# Antibody Fv design against an acyl carrier protein

Target, acyl carrier protein from Propionibacteriaceae: MASTEEIRVDLAEIVNDVAGVAAEDVQLDKSFVDDLGVDSLSMVEIIYACEDKFGVSIPDEDSKNLKTVGDAVAYIERAQA

Starting Fv, with heavy (HC) and light (LC) chains each numbered sequentially: VH: QVQLVQSGAEVKKPGSSVKVSCKASGGSISDYLISWVRQAPGQGLEWMGWIIAKHGKKNYAQKFQGRVIITADESSNTAYMELNSLKSEDTAVYYCAKTGPYGSFFGGGSKGKFEMIWGQGTMVTVSS VL: DIVLTQTPLSLPVSLGDQASISCRSSQSLLHSNGNTYLHWYLQKPGQSPKLLIYKVSNRASGVPDRFSGSGSGTDFTLKISRVEAEDLGVYFCSQVNDDLQLTFGAGTKLELK

Predicted starting complex, target first:
Amino acid sequence: MASTEEIRVDLAEIVNDVAGVAAEDVQLDKSFVDDLGVDSLSMVEIIYACEDKFGVSIPDEDSKNLKTVGDAVAYIERAQA
Amino acid sequence: QVQLVQSGAEVKKPGSSVKVSCKASGGSISDYLISWVRQAPGQGLEWMGWIIAKHGKKNYAQKFQGRVIITADESSNTAYMELNSLKSEDTAVYYCAKTGPYGSFFGGGSKGKFEMIWGQGTMVTVSS
Amino acid sequence: DIVLTQTPLSLPVSLGDQASISCRSSQSLLHSNGNTYLHWYLQKPGQSPKLLIYKVSNRASGVPDRFSGSGSGTDFTLKISRVEAEDLGVYFCSQVNDDLQLTFGAGTKLELK
């Protein structure tokens, strides 16, 4: 489906929309919590938006392991394959 | 405009169960978070739990864990709250409320406004 | 669990008065991203609650500018600059914590003297 960079760009827009983080700051090596300041409420909304946008399932047990932007992008790539 | 219409009042005996419905019109329930809140006569508001219908993600207040079951049926556009092992203390008006779509479930997000629509409430009376 | 304590429990006013309602939390409501999910509601007699203020100070759609919210950390205030008859009822505060659990204050009844 989408390339790594296409997924990252779409994810960055979601993070900007939900949590107010500048889209250019949403890079693969950044932690949602520690680097980008995303809180748990925003993470729930980000996960929901990702499932809708990318047509994937991200159960709670998997979402706990998505610490960085790169983790989320890799998960979405695998789930779309 | 989205509206929430709840099922009618119920009278129940202690030890029984009640299932209250909350039907959305004017939009799909799938895009929203549905919260359940109750209010005993003359008392304040008490949160029971919420569900995000599309993915079944839910959370319950600790007080109700084990007694409450919150579900959603996307095909009928209806959320449900079932409360088991009823006691007289469970006599209350039960409300559903919706928030969303994403970016506004809890008042988060930088771009969307936070909106909340409440159902009309369902009186549940538990008496012998 | 986070407890929200509202004061006063009853606030008698005359129309045109300024009113101030306090909500104090048992712990800081500041989240890691700087947000505070402290909301205010009005419930008029015989009606469902309605959202007034979200995230401390943001007025919900259709809420007049005579309502304002302020505060941080553990101490929050709802103010009504000039009370009108349609403002009478019970005001509740609520919060959402990091575990996505919600709690409400016990309410403040705004009523005529």
């Amino acid at each position: 489906m989408a390339s790594t960079e296409e997924i990252r760009v779409d994810l960055a827009e979601i993070v900007n929309d939900v949590a107010g983080v500048a889209a250019e700051d949403v890079q693969l090596d950044k932690s949602f919590v520690d680097d980008l300041g995303v809180d748990s409420l925003s993470m729930v909304e980000i996960i929901y938006a990702c499932e809708d946008k990318f047509g994937v399932s991200i159960p709670d047990e998997d979402s706990k392991n998505l610490k960085t932007v790169g983790d989320a992008v890799a998960y979405i790539e695998r789930a779309q394959a | 405009q989205v509206q929430l219409v709840q099922s009618g009042a119920e009278v129940k005996k202690p030890g029984s169960s009640v299932k209250v419905s909350c039907k959305a019109s004017g939009g799909s329930i799938s895009d929203y978070l549905i919260s359940w809140v109750r209010q005993a006569p003359g008392q304040g508001l008490e949160w029971m739990g919420w569900i995000i219908a599309k993915h079944g993600k839910k959370n319950y207040a600790q007080k109700f864990q084990g007694r409450v079951i919150i579900t959603a049926d996307e095909s009928s556009n209806t959320a449900y709250m079932e409360l088991n092992s009823l006691k007289s203390e469970d006599t209350a008006v039960y409300y559903c409320a919706k928030t969303g779509p994403y970016g506004s479930f809890f008042g988060g997000g930088s771009k969307g406004k936070f909106e909340m629509i409440w159902g009309q409430g369902t009186m549940v009376t538990v008496s012998s | 669990d986070i407890v929200l304590t509202q004061t006063p429990l009853s606030l008698p006013v005359s129309l045109g008065d300024q009113a101030s309602i306090s909500c104090r939390s048992s712990q800081s409501l500041l989240h890691s991203n700087g947000n505070t999910y402290l909301h205010w509601y009005l419930q008029k007699p015989g009606q469902s609650p309605k959202l007034l203020i979200y995230k401390v100070s943001n007025r919900a759609s259709g809420v007049p500018d005579r309502f304002s919210g302020s505060g941080s950390g553990t101490d929050f205030t709802l103010k009504i600059s000039r009370v009108e008859a349609e403002d009478l009822g019970v005001y509740f505060c609520s919060q959402v914590n990091d575990d996505l659990q919600l709690t409400f204050g016990a309410g403040t009844k705004l009523e005529l003297k």

All structures and binding outcomes here come from a structure prediction model, and none is measured in an assay.

## 1. HC p.Tyr102His + HC p.Ser110Phe + LC p.Asn33Asp

Predicted affinity is essentially unchanged, so the starting design remains the parent sequence. In CDR-H3, HC His102 loses the tyrosine's contact with target Tyr48 and Ala49, and HC Phe110 gives up hydrogen bonds to target Asn16 and Asp17. In CDR-L1, LC Asp33 sits near the like charge of target Asp39 but hydrogen-bonds to target Ser40. The pose shifts, and gains may offset losses.

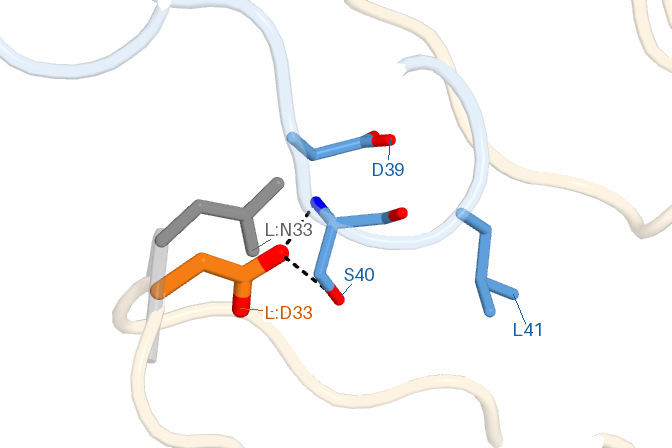
LC p.Asn33Asp near target Asp39, Ser40 and Leu41, with the old binder laid onto the new pose (old side chain gray, new orange, target blue). These views use one predicted model apiece and draw its polar contacts as dashes; the text goes by what most predictions agree on, which may be fewer bonds.

## 2. HC p.Lys54Val + HC p.His55Gln + HC p.Lys57Val

These CDR-H2 substitutions leave predicted affinity about level and are not kept. The lysines' salt bridges to target Asp52 and Asp60 disappear, as does the histidine's hydrogen bond to target Glu51. HC Val54 and HC Gln55 still rest against target Tyr48, suggesting that covering this ring matters more than pairing the nearby charges.

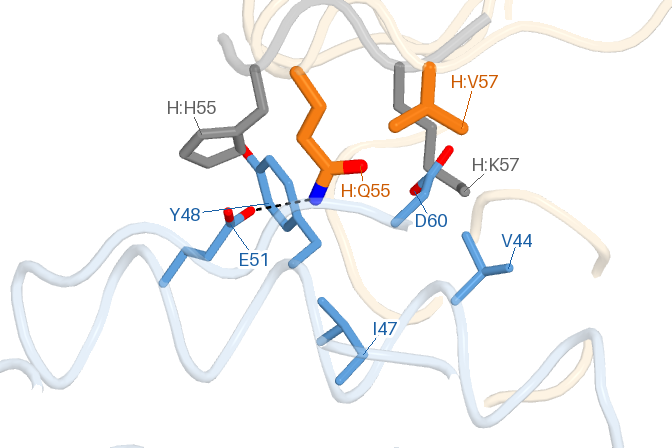
HC p.His55Gln and HC p.Lys57Val with target Val44, Tyr48, Glu51 and Asp60.

## 3. HC p.Phe106Asp + LC p.Tyr37Asn + LC p.Asn97Ser

Predicted affinity decreases sharply, and the mutant is discarded. The model cannot place it reliably, so its contacts are unknown. In the parent sequence, HC Phe106 and LC Tyr37 both lie against target Leu41, which LC Asn97 only grazes. Replacing those rings with small polar groups probably strips the leucine's hydrophobic cover, while HC Asp106 may be repelled by target Glu45.

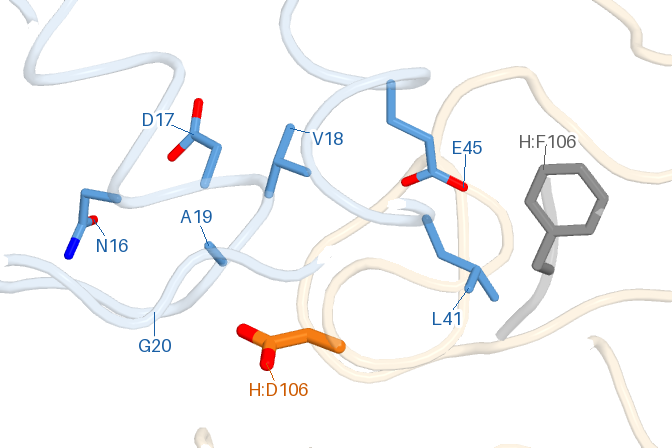
HC p.Phe106Asp laid onto the earlier pose, with target Val18, Leu41 and Glu45.

## 4. HC p.Lys57Tyr + HC p.Phe106Tyr + LC p.Ser32Leu

A large decrease in predicted affinity rules this mutant out, and no dependable pose emerges. HC Tyr57 cannot form the lysine's salt bridge to target Asp60, but that bridge is also lost at little apparent cost in mutants 1 and 2. Added bulk there, a hydroxyl on HC Tyr106 beside target Leu41, or the larger LC Leu32 near target Asp39 could each be responsible.

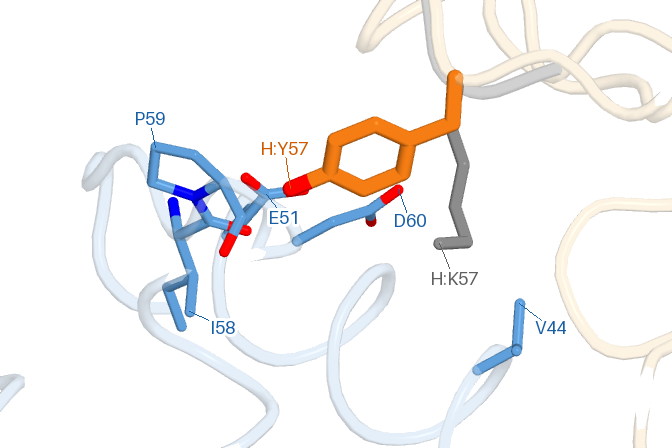
HC p.Lys57Tyr laid onto the earlier pose, with target Val44, Glu51 and Asp60.

## 5. HC p.His55Arg + LC p.Tyr37Leu

Predicted affinity decreases steeply, so the parent sequence stays. The mutant's placement is too uncertain to interpret. HC His55 originally contacts target Tyr48 and Glu51, while LC Tyr37 touches target Leu41 and hydrogen-bonds to target Asp39. Leucine keeps the hydrophobicity but lacks the tyrosine's reach and hydroxyl, although the arginine may share the blame.

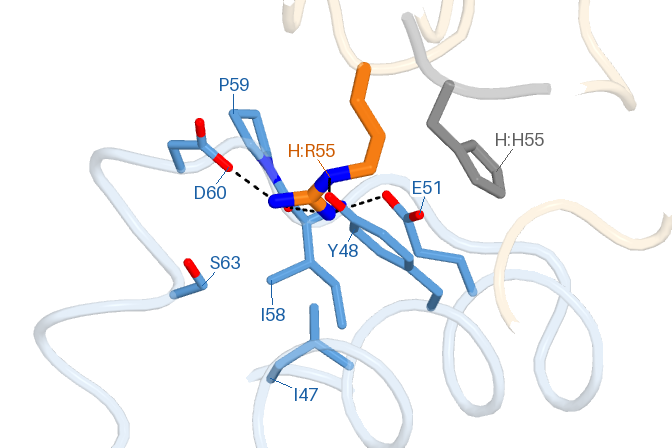
HC p.His55Arg with target Tyr48, Glu51 and Asp60.

## 6. HC p.Ser110Arg

This substitution makes no appreciable difference to predicted affinity and is set aside. HC Ser110 bonds to the backbones of target Asn16 and Asp17, whereas the arginine bonds only to Asn16. HC His55 also loses its bond to target Glu51. The added positive charge forms no salt bridge, despite the acidic target.

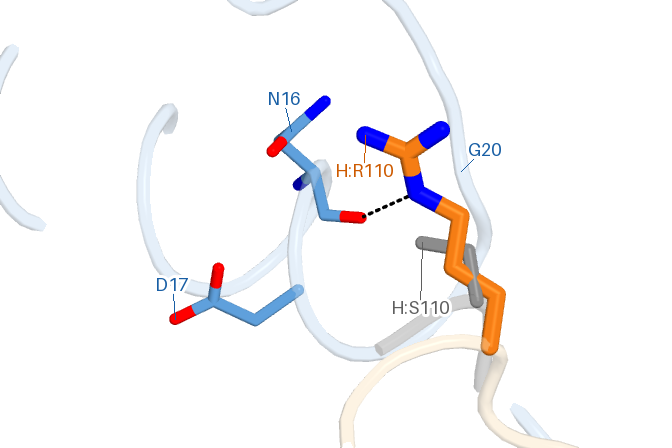
HC p.Ser110Arg with target Asn16, Asp17 and Gly20.

## 7. HC p.Ile52Val + HC p.Tyr102Trp + LC p.Asp98Val

Predicted affinity holds steady, and none of these is retained. HC Val52 still meets target Tyr48, and HC Trp102 covers target Tyr48 and Ala49 as tyrosine does, so the larger ring finds no new partner. In CDR-L3, LC Val98 loses the backbone hydrogen bond to target Ser40 and only brushes it.

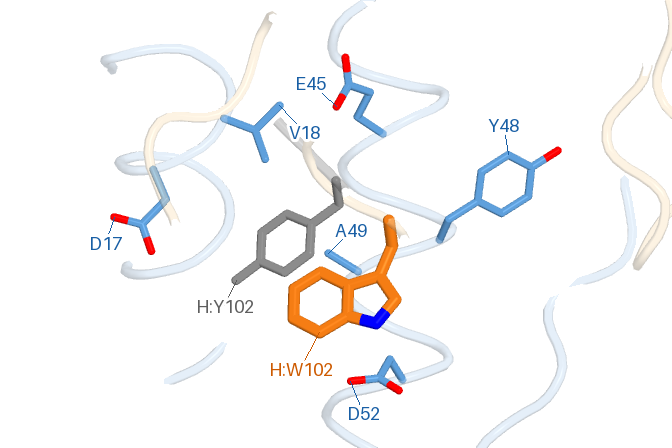
HC p.Tyr102Trp with target Glu45, Tyr48 and Ala49.

## 8. HC p.Gly103Asn + LC p.Asp98Leu

Predicted affinity increases, and this mutant becomes the parent sequence. HC Asn103 trades the glycine's backbone bond to target Glu45 for contact with target Val18. LC Leu98 loses the bond to target Ser40 but removes a negative charge facing an acidic protein. Either change could help, although mutant 7 removes the same charge without a net gain. Nearby, HC Tyr102 loses contact with target Tyr48.

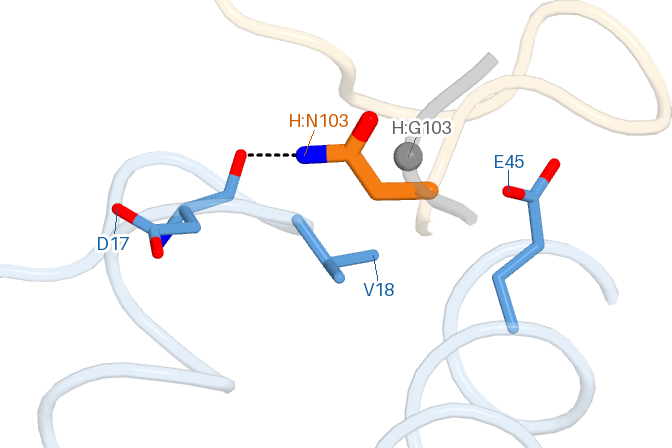
HC p.Gly103Asn with target Asp17, Val18 and Glu45.

## 9. LC p.Asn33Gln

With this substitution predicted affinity stays about the same, so it is not adopted. LC Asn33 touches target Gly37 and Asp39 and bonds to the Gly37 backbone. The longer glutamine loses that bond but also reaches target Val38, apparently an even exchange.

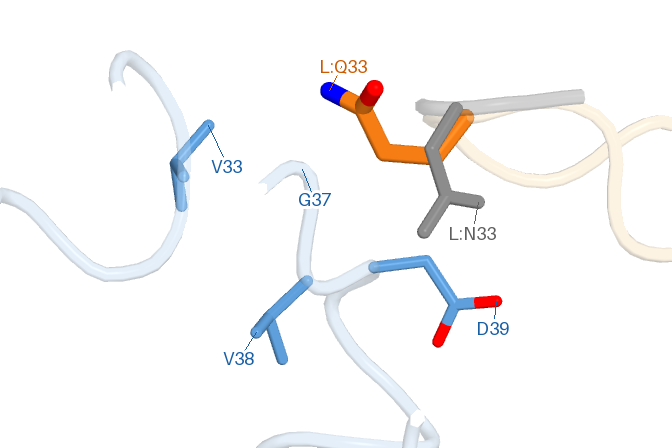
LC p.Asn33Gln with target Gly37, Val38 and Asp39.

## 10. LC p.Val96Ile

Predicted affinity decreases, and valine stays. Both side chains contact target Leu41 from CDR-L3, but with isoleucine LC Tyr37 loses its bond to target Asp39, and HC Asn103 and HC Lys111 lose packing against target Val18 and Asp17. A new bond from LC Asn33 to target Ser42 does not compensate. The extra carbon may crowd an already filled site.

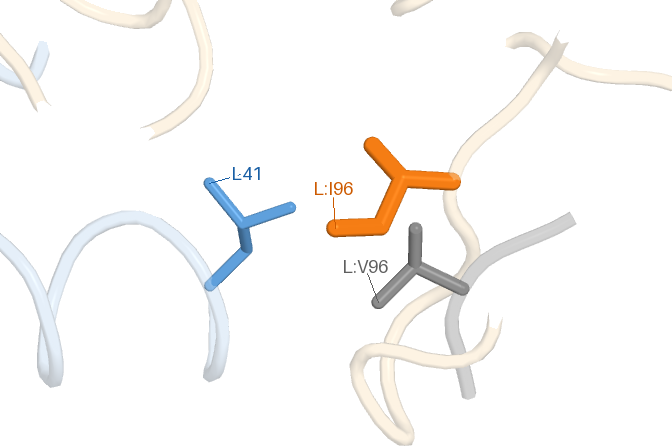
LC p.Val96Ile with target Leu41.

## 11. HC p.His55Arg + LC p.Ser32Asn + LC p.Asn33Thr

The mutant shows a decrease in predicted affinity and is dropped. HC Arg55 exchanges the histidine's bonds to target Glu51 and Asp52 for one to the target Tyr48 backbone. LC Asn32 and LC Thr33 bond to the backbones of target Ser40 and Asp39, while the bond to target Gly37 goes. HC Tyr102 also leaves target Ala49. Both mutants with HC Arg55 fare worse, but neither isolates it.

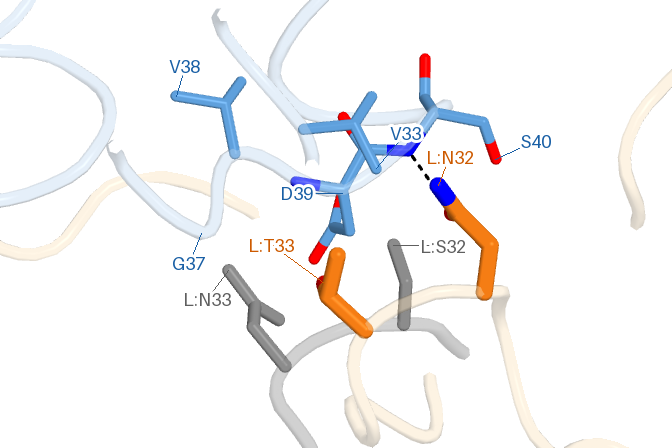
LC p.Asn33Thr and LC p.Ser32Asn with target Gly37, Asp39 and Ser40.

## 12. HC p.Tyr102Ala

Here predicted affinity increases, giving a new parent sequence. The tyrosine by now touches only target Ala49, whereas alanine meets both Ala49 and Tyr48. HC Asn103 moves from target Val18 to a hydrogen bond with target Asp17, which loses its salt bridge to HC Lys111. HC His55 gains target Pro59, and LC Leu98 gains target Asp39. A small side chain may let CDR-H3 settle closer, which would fit the lack of gain in the mutants carrying histidine or tryptophan.

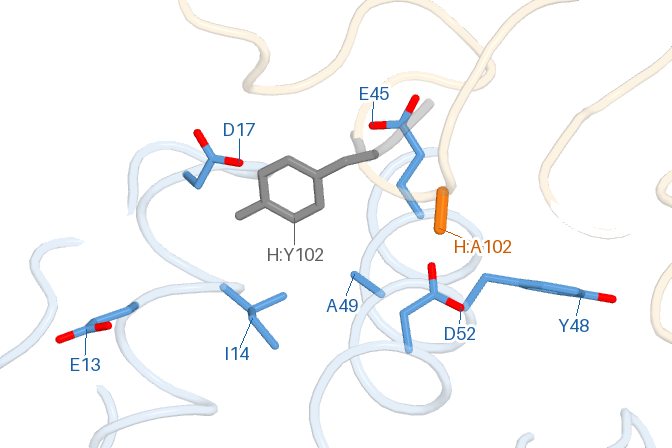
HC p.Tyr102Ala with target Asp17, Tyr48 and Ala49.

## 13. LC p.Tyr37Ser

Predicted affinity decreases greatly, and the tyrosine is retained. Serine hardly reaches target Leu41, against which the ring rests, and a new contact from LC His31 to that leucine is no substitute. The bonds from LC Asn33 to target Asp39 and HC Asn103 to target Asp17 also vanish. This single substitution suggests that losing the ring could also explain mutants 3 and 5.

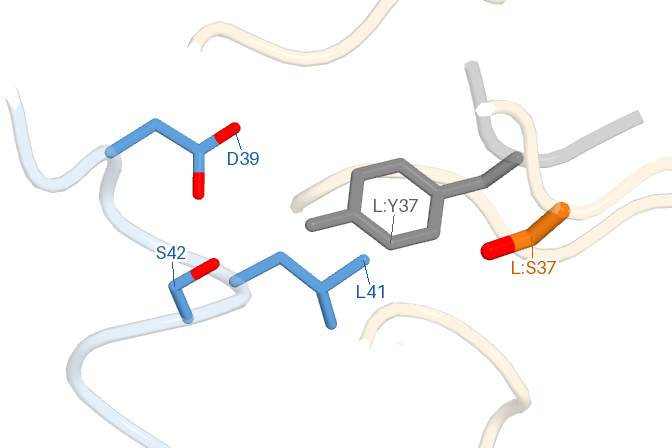
LC p.Tyr37Ser with target Asp39, Leu41 and Ser42.

## 14. HC p.Gly107Asp

The result is a large decrease in predicted affinity, leaving the parent sequence in place. HC Gly107 lightly touches target Glu45, while the aspartate only skims target Leu41. HC Ala102 loses target Tyr48 and Ala49, and HC His55 loses target Pro59. Charge repulsion near Glu45, or loss of a backbone shape that glycine permits, may displace CDR-H3.

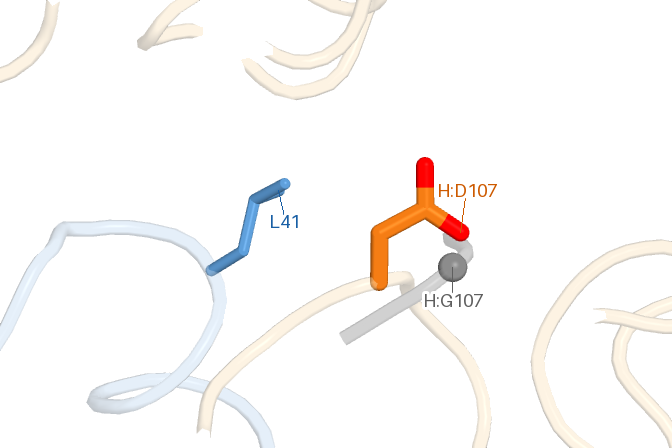
HC p.Gly107Asp near target Leu41, with the old binder laid onto the new pose.

## 15. LC p.Asn33Gln + LC p.Val96Ile

Together these decrease predicted affinity, and neither is carried forward. LC Gln33 lies against target Gly37 and Asp39 without the asparagine's current bonds to target Asp39 and Ser42. LC Ile96 still touches target Leu41, but HC Ala102 loses target Tyr48 and HC Asn103 loses its bond to target Asp17. Mutants 9 and 10 point to isoleucine as the likelier cause.

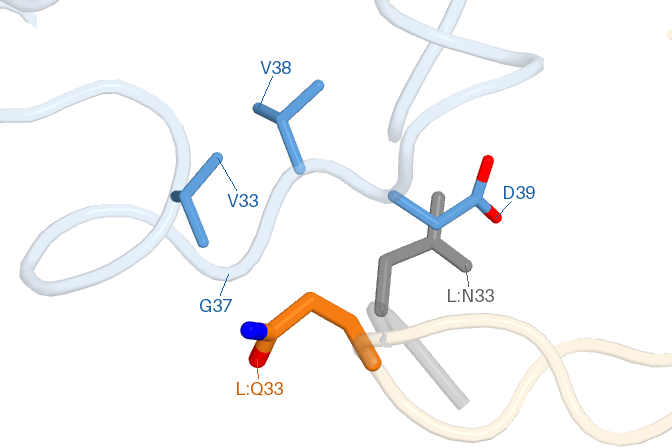
LC p.Asn33Gln near target Gly37, Val38 and Asp39, with the old binder laid onto the new pose.

## 16. HC p.Ser110Arg + LC p.Asn33Gln + LC p.Leu100Phe

Predicted affinity increases, and all three substitutions are kept. Where serine only grazes target Asp17, HC Arg110 bonds to Asp17 and the target Ala19 backbone and lies along target Gly20. LC Gln33 gives up bonds to target Asp39 and Ser42 to reach target Val21 and the Leu36 backbone. LC Phe100 extends the leucine's contact with target Leu41 to Ser40 and Val44. Fuller hydrophobic cover is a plausible contributor, as the other two substitutions are neutral alone in earlier parent sequences, but the phenylalanine is never tested separately.

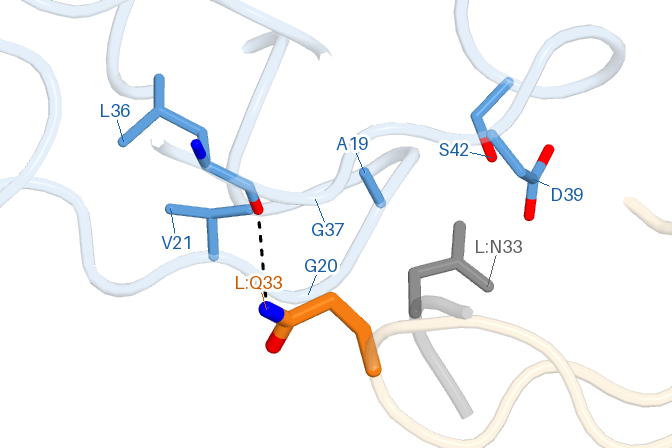
LC p.Asn33Gln with target Val21, Leu36, Asp39 and Ser42.

## Final design and what the target favors

Mutant 16 is the best overall, with a confidently modelled interface and predicted affinity far above the start. It carries HC p.Tyr102Ala + HC p.Gly103Asn + HC p.Ser110Arg + LC p.Asn33Gln + LC p.Asp98Leu + LC p.Leu100Phe.

Final sequence: VH: QVQLVQSGAEVKKPGSSVKVSCKASGGSISDYLISWVRQAPGQGLEWMGWIIAKHGKKNYAQKFQGRVIITADESSNTAYMELNSLKSEDTAVYYCAKTGPANSFFGGGRKGKFEMIWGQGTMVTVSS VL: DIVLTQTPLSLPVSLGDQASISCRSSQSLLHSQGNTYLHWYLQKPGQSPKLLIYKVSNRASGVPDRFSGSGSGTDFTLKISRVEAEDLGVYFCSQVNLDFQLTFGAGTKLELK

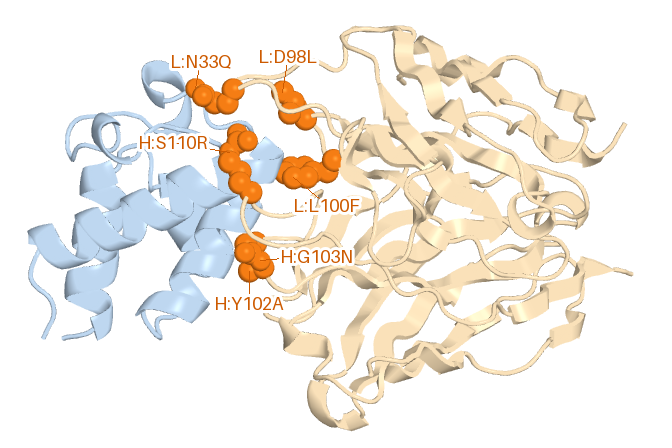
The final complex, with the target pale blue, the binder pale orange and side chains that differ from the start as orange spheres.

The predictions favor close hydrophobic cover of the target helix bearing Leu41, Val44 and Tyr48. Around Leu41, that means aromatic rings at LC Tyr37, HC Phe106 and probably LC Phe100, with the compact LC Val96. Target Tyr48 is covered by HC Ile52, HC Phe105 and the small HC Ala102, among others, while the backbone of HC Phe105 and HC Phe106 bonds to target Glu45.

At the edges, the favored design offers hydrogen-bonding groups: HC Asn103 and HC Arg110 toward target Asp17, and CDR-L1 toward target Leu36, Gly37 and Asp39. The CDR-H2 salt bridges to target Asp52 and Asp60 appear dispensable, and positive charge alone brings no predicted gain.

The predictions argue against shrinking LC Tyr37, enlarging LC Val96 or placing an acid at HC Gly107. With less certainty, since these changes occur only in combinations, they also disfavor replacing HC Phe106 or putting arginine in place of HC His55.